A lone tryptophan sits in a loop near the N-terminus of this target, putative polygalacturonase inhibitor 1 from commelinids, or possibly one domain of it. Around it lie acidic and polar side chains and a stretch of hydrophobic ones, and this is the surface the nanobody faces. Every structure and binding effect below is a computed estimate, plausible but never measured.

Target: MTKIDLSWNELEFDMTRVVFPRRLTKLDLSHNRIRGRVSKSLMDLNQLKDLNLTYNQLCGEIPTGRAMVSHGAECYLHNKCLCGTPLPPCHKASRS

Starting nanobody: QVQLQESGGGLVQAGGSLRLSCAASGSFFSDDAMGWYRQAPGKEREFVAAIFDEEFIVYADSVKGRFTISRDNAKNTVYLQMNSLKPEDTAVYYCAVRRLDGEPTRYWGQGTQVTVSS

Here is the predicted structure of the unmutated complex.
Amino acid sequence: MTKIDLSWNELEFDMTRVVFPRRLTKLDLSHNRIRGRVSKSLMDLNQLKDLNLTYNQLCGEIPTGRAMVSHGAECYLHNKCLCGTPLPPCHKASRS
Amino acid sequence: QVQLQESGGGLVQAGGSLRLSCAASGSFFSDDAMGWYRQAPGKEREFVAAIFDEEFIVYADSVKGRFTISRDNAKNTVYLQMNSLKPEDTAVYYCAVRRLDGEPTRYWGQGTQVTVSS
């Protein structure tokens, strides 16, 4: 299986520990109600060319690494509270 | 076009089990995503479970560990095994199929009532 397009499906689950098929070339989960953190499983998808996670309820730091940055910021927009490269850094309490 | 017929609903006491079936007819292919949704009176329809193939299955948090989705492509049928049922599971359950062949079209069944008494 190489392509998943489940956009606009009213999906509602926690993505944090979801494991995706390793040969995936396209993943479009946009326009759902998916929550949790962006799954680290995405870092292992070396053939993934198209990623779209926009318009969900994802939150937290995007896994660090070139695989996550290579898709650009646009595929992560319009979520609840995503942060970290390629998006702006996560805010942490400062001791100043 | 795809036509979907749900069955297996009914009245069951809390802690009980039901198995829902959804038979698909028309132009239905094994690569289509299949899922279950539910709607309680006065609430928006909510996602329950989806199966894309045997490698990709997702569940709503409220049913994870209690419900199991499966499919039999030879019979063009998707199943929902519902265990440890709670009154909060009371709803009309709808089967849905999403075609992967272009337009984001999702086909719905007519629904089957599940009632869980306390």

Numbering is sequential along each chain, with no antibody scheme. At the start, the binder's CDR2 lays F52, F56 and V58 on a hydrophobic patch formed by the target's M1, I4, L6, F13, V18 and F20. From CDR3, R98 and R106 reach the target's polar stretch between D5 and E10, where the framework also makes contact. All substitutions are in the binder, and each candidate is built on and compared with the working design, meaning the best so far.

F52M+V58F+R98Q+R106F is a large predicted loss, with no reliable bound structure. It alters CDR2's hydrophobic contacts while removing the arginines that form salt bridges with the target's D5 and E10. With so much changed, no single substitution can be blamed.

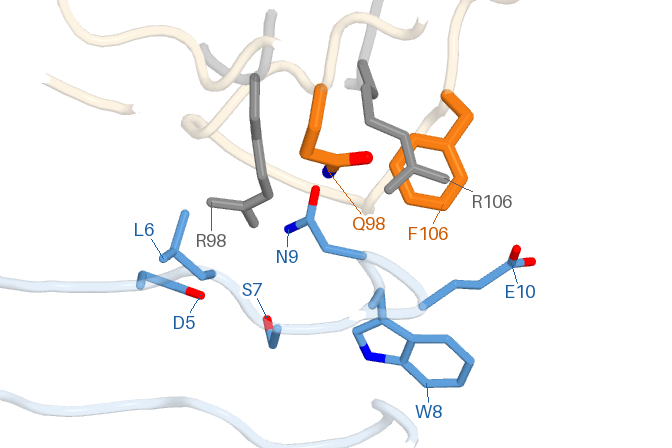
R98Q and R106F beside the target's D5 to E10, with old side chains gray, new ones orange and target residues blue. Throughout, dashed lines are the polar contacts of just the one model drawn; the discussion ignores those that don't recur across predictions.

F52L+V58M is predicted to be harmless, though no improvement, so the starting sequence stays. Leucine covers the target's M1, I4 and L6 as phenylalanine did, methionine takes over from valine against F13, and the binder's L100 picks up the target's L6. These CDR2 positions seem to allow some freedom among nonpolar side chains.

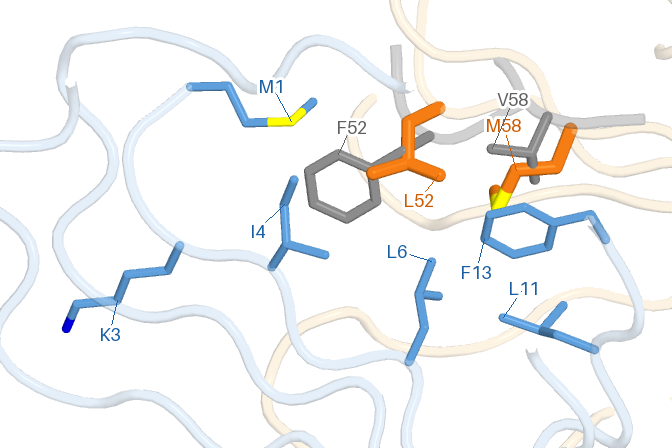
F52L and V58M with the target's M1, I4, L6 and F13.

D53P ranks far lower, and the complex can no longer be modelled with confidence. The aspartate only rests against the target's M1, which seems too little to explain this. More likely, proline's constrained backbone distorts CDR2 right beside F52.

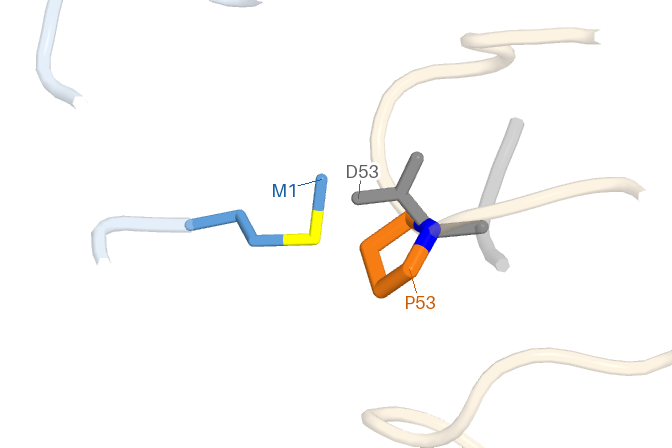
D53P next to the target's M1.

Y59L+R106I is predicted to be very harmful, leaving the binding mode uncertain. Y59 in CDR2 only grazes the target's F13, whereas R106 hydrogen-bonds to the backbone of N9 and pairs with E10. Isoleucine can do neither, but the two substitutions are not separated here.

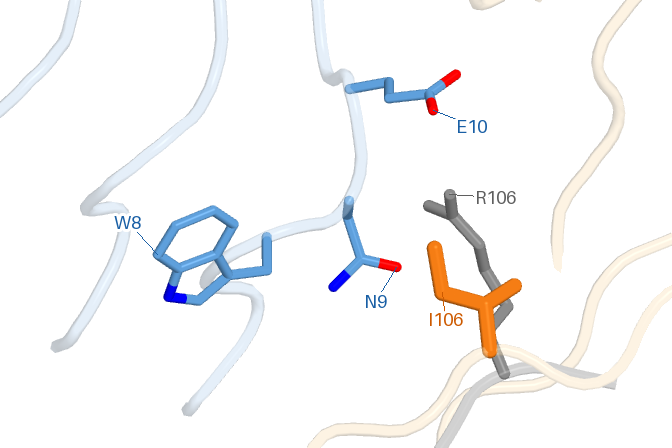
R106I by the target's W8, N9 and E10.

E54T+P104R ranks higher and becomes the working design. Position 54 in CDR2 has no lasting target contact before or after. In CDR3, P104 had none either, but arginine reaches the target's W8. Arginine often lies well against an aromatic ring, so this is a plausible source of the gain, although removing the charge at 54 could also contribute.

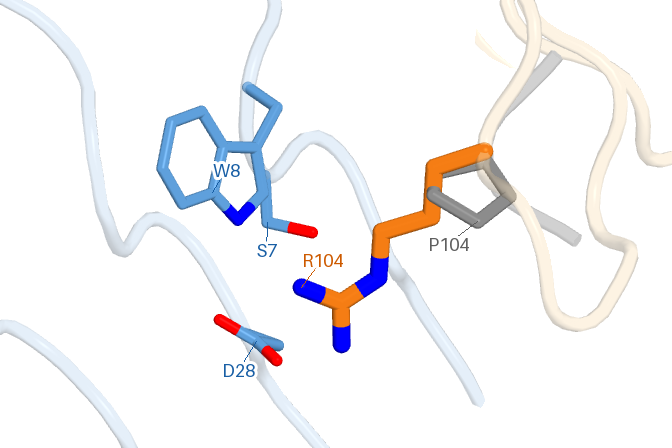
P104R with the target's S7, W8 and D28.

With F56A+R106F, the prediction is a large loss and no dependable pose. F56 spreads across the target's M1, I4, L6, V18 and F20, an area alanine cannot cover. The polar bonds from R106 to the target's N9 and E10 are given up too, so both sides of the interface may suffer.

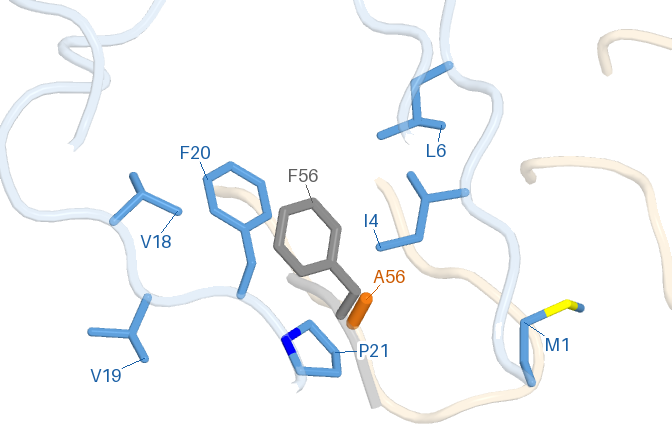
F56A against the target's M1, I4, L6, V18 and F20.

A50G+D53T+Y59G+R104Y ranks about level and is not carried forward. A50 and Y59 in CDR2 were hardly touching the target, which may be why glycine is tolerated. T53 keeps the target's M1 and adds P21, while Y104 lies on D5 instead of W8. Elsewhere, the binder's F52 trades I4 for L11, F56 gains the target's F13 and L29, and framework Y37 stops packing against N9 and E10. The changes appear to cancel out.

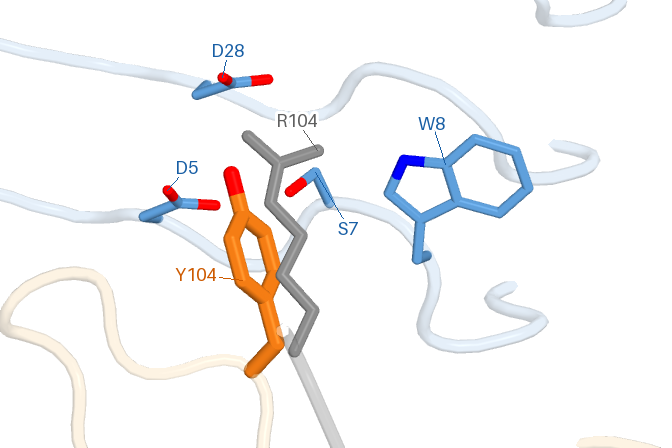
R104Y among the target's D5, S7, W8 and D28.

D53G+F56G+Y59S+L100F ranks much lower, and no convincing complex emerges. The binder loses its side chains at 53, on the target's M1, and at 56, in the hydrophobic patch, while a bulkier residue replaces L100 beside the target's D5. Losing the F56 ring is a natural suspect, and the glycines may also loosen CDR2.

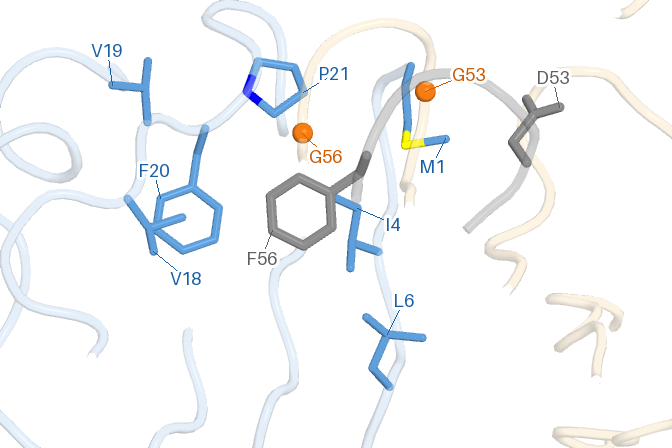
F56G and D53G over the target's M1, I4, L6, V18 and F20.

D53E+V58N is predicted to be strongly harmful. E53 still meets the target's M1, N58 still meets F13, and the binder's R98 even adds a hydrogen bond to S7, so the contacts alone do not explain it. One possibility is that a polar amide is costly to bury against F13, where valine and methionine are both accepted.

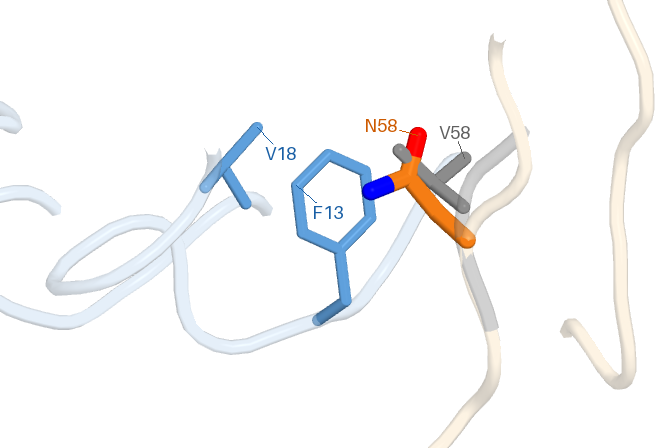
V58N near the target's F13 and V18.

L100A is a predicted gain and joins the working design. This CDR3 leucine lay against the target's D5, and alanine makes no steady contact. The binder's R98 gains a hydrogen bond to S7 and V58 reaches L11, although Y37 loses its packing on E10 and R104 moves near the target's like-charged K26. Removing a greasy side chain from beside a carboxylate may let the loop settle better.

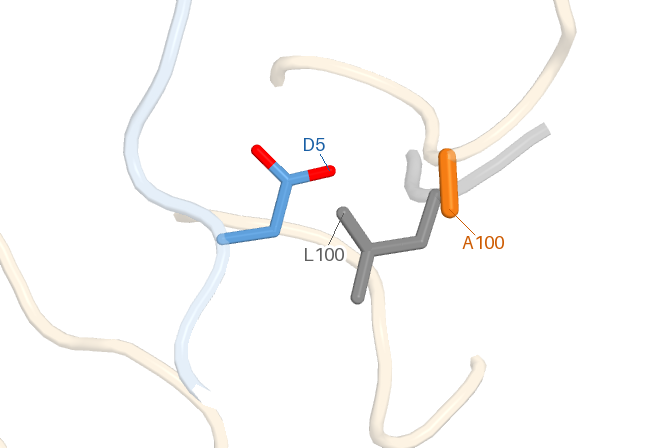
L100A beside the target's D5.

For D53L+F56Y+R98P+R106Y, the result is a large predicted loss, without a trustworthy bound model. D53 only brushes the target's M1, but the other changes fall on well-engaged positions. Tyrosine at 56 brings a hydroxyl to the hydrophobic patch, and tyrosine at 106 cannot form the salt bridge with E10. Proline at 98 offers nothing to replace arginine's bonds to the target's D5 and S7.

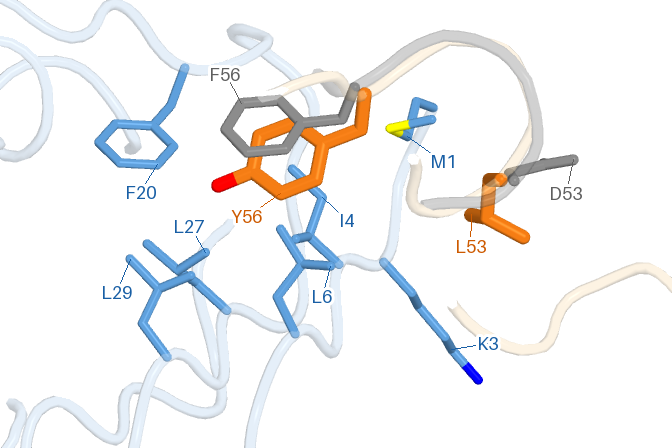
F56Y and D53L laid onto the earlier design's pose, with the target's M1, I4, L6 and F20.

I51L+F56S+V58I+R104A ranks far below the working design, and its placement on the target is unresolved. The swaps at 51, near the target's L6, and 58, on L11 and F13, are conservative. Serine at 56, however, puts a small polar group where a ring covered the patch. Alanine at 104 also removes an arginine that by now engages the target's D5, S7 and W8. Either could be costly.

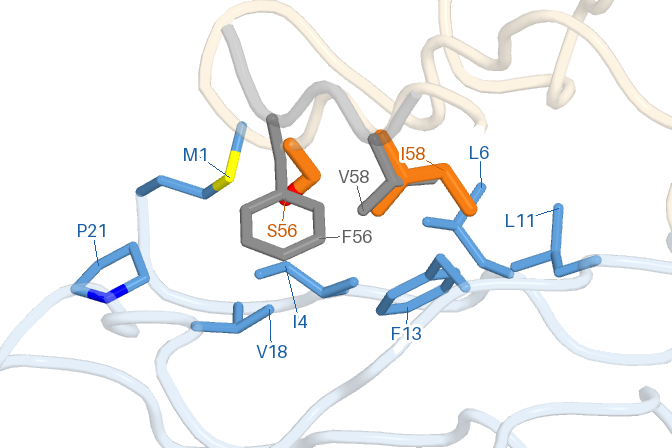
F56S and V58I laid onto the earlier design's pose, with the target's I4, L6, L11 and F13.

F29L+A33V+E103I+R106L is predicted to be helpful, and all four substitutions enter the working design. Binder positions 29 and 103 make no stable contact either way. In CDR1, A33 barely reached the target, while V33 sits against L6 and N9. L106 gives up arginine's hydrogen bond and salt bridge but still lies on N9 and E10, and Y37 regains its packing on E10. R104 loses its bonds to D5 and S7, along with its closeness to K26.

Better filling at 33 may offset the lost polar bonds, though no substitution is isolated. Arginine at 106 is evidently dispensable in this setting, which cautions against blaming the earlier losses on its charge alone.

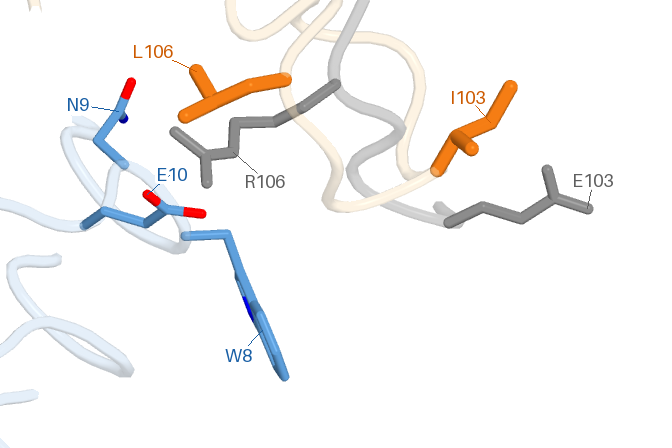
R106L and E103I with the target's W8, N9 and E10.

V33D+F52V+Y59G+L106M comes out as a large predicted loss. D33 hydrogen-bonds to the target's N9 but places a charge against L6. V52 keeps M1 and L6 while losing K3, I4 and D5, M106 loses E10, and G59 skims F13 as tyrosine did. The binder's R104 leaves W8 for a salt bridge with D5, V58 loses L11, and R98 drops a hydrogen bond to S7. The new polar bonds apparently cannot pay for the poorer packing.

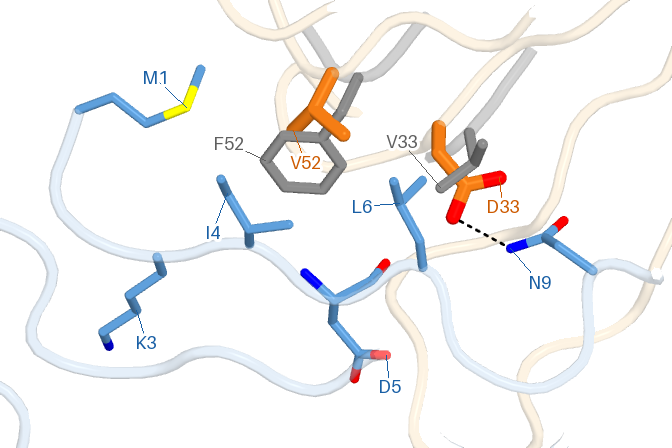
F52V and V33D with the target's M1, K3, I4, D5, L6 and N9.

V33F+R98N+R104Q+L106P ranks far lower. The shorter N98 touches only the target's L6, abandoning arginine's contacts with D5, S7, W8 and N9. F33 keeps L6 but loses N9, and Q104 and P106 make only glancing contact. CDR2 suffers as well, with F52 losing K3 and D5 and F56 losing L6. This suggests that the binder shifts once CDR3 loses its hold, perhaps pushed by the bulk at 33.

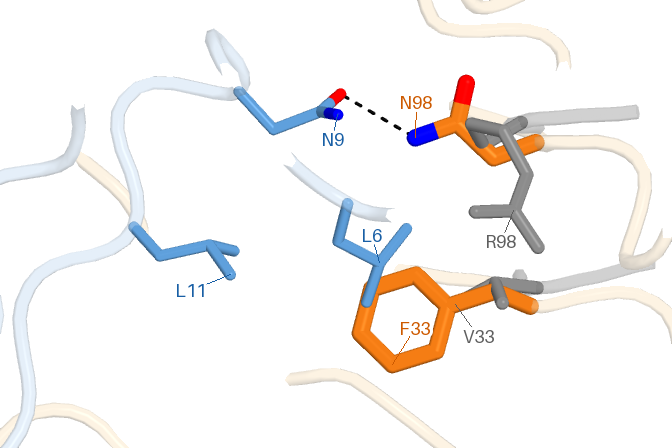
R98N and V33F by the target's L6, N9 and L11, with the old binder laid onto the new pose.

F52E is predicted to be harmful, though less severely. Glutamate stays on the target's I4 and L6 and hydrogen-bonds to the backbone of D5, but it loses M1 and K3. Since leucine was tolerated here earlier, the likely problem is a charge on a largely nonpolar surface, which the hydrogen bond does not make up for.

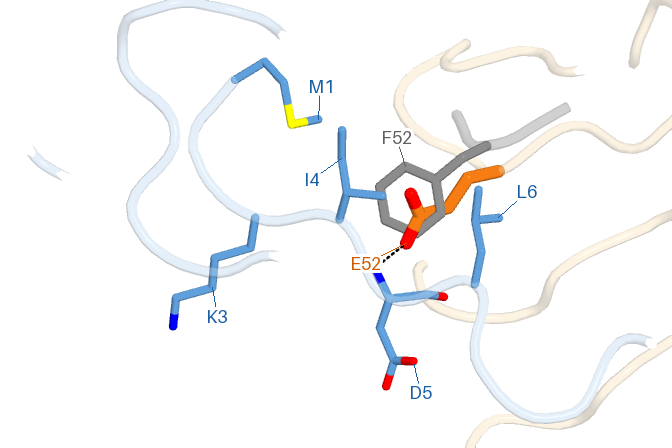
F52E along the target's M1 to L6.

R104N+L106Y is a large predicted loss, with no credible docked arrangement. Asparagine may be too short to reach the target's W8 as arginine does, and tyrosine may be too bulky for leucine's place on N9 and E10. Every candidate with an aromatic residue at 106 ranks far lower, but each also carries other substitutions.

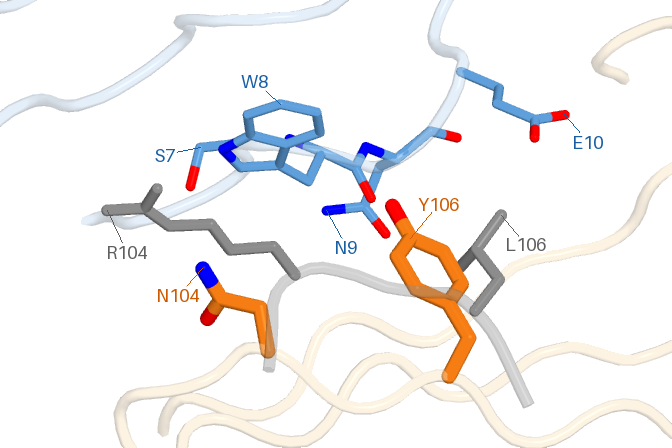
L106Y and R104N laid onto the earlier design's pose, with the target's S7, W8, N9 and E10.

The best design overall carries F29L+A33V+E54T+L100A+E103I+P104R+R106L. It ranks far higher than the start, and its interface is predicted with confidence.

Final nanobody: QVQLQESGGGLVQAGGSLRLSCAASGSFLSDDVMGWYRQAPGKEREFVAAIFDTEFIVYADSVKGRFTISRDNAKNTVYLQMNSLKPEDTAVYYCAVRRADGIRTLYWGQGTQVTVSS

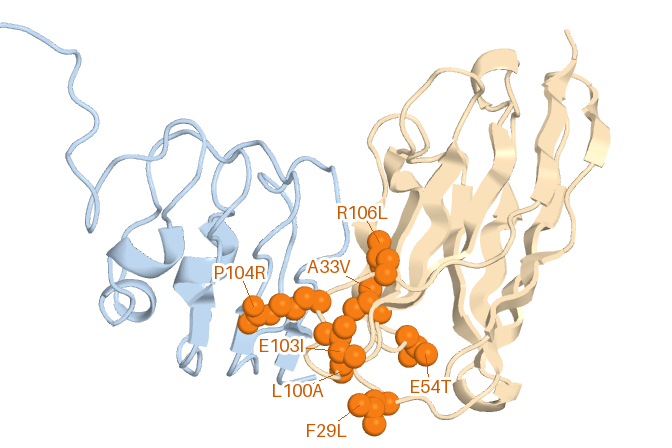
The whole final complex, with the target pale blue, the binder pale orange and side chains that differ from the start as orange spheres.

On the target's hydrophobic patch, the predictions favor nonpolar cover from CDR2: phenylalanine or leucine at binder position 52, phenylalanine at 56, and valine or methionine at 58. Valine at 33 fits against the target's L6 and N9. On the polar stretch, they favor keeping R98, whose reach and charge suit the target's D5 and S7, with a small residue at 100, arginine at 104 against W8, and leucine at 106 on N9 and E10. The framework's Y37, R45, F47 and D61 engage the target's N9 to E12 and R35, but are never varied.

The clearest things to avoid are proline at 53 and a negative charge at 52, each predicted to be harmful alone. Small residues at 56, a polar one at 58, aspartate or phenylalanine at 33, replacements for R98 and aromatics at 106 also accompany predicted losses, though only in combination with other substitutions.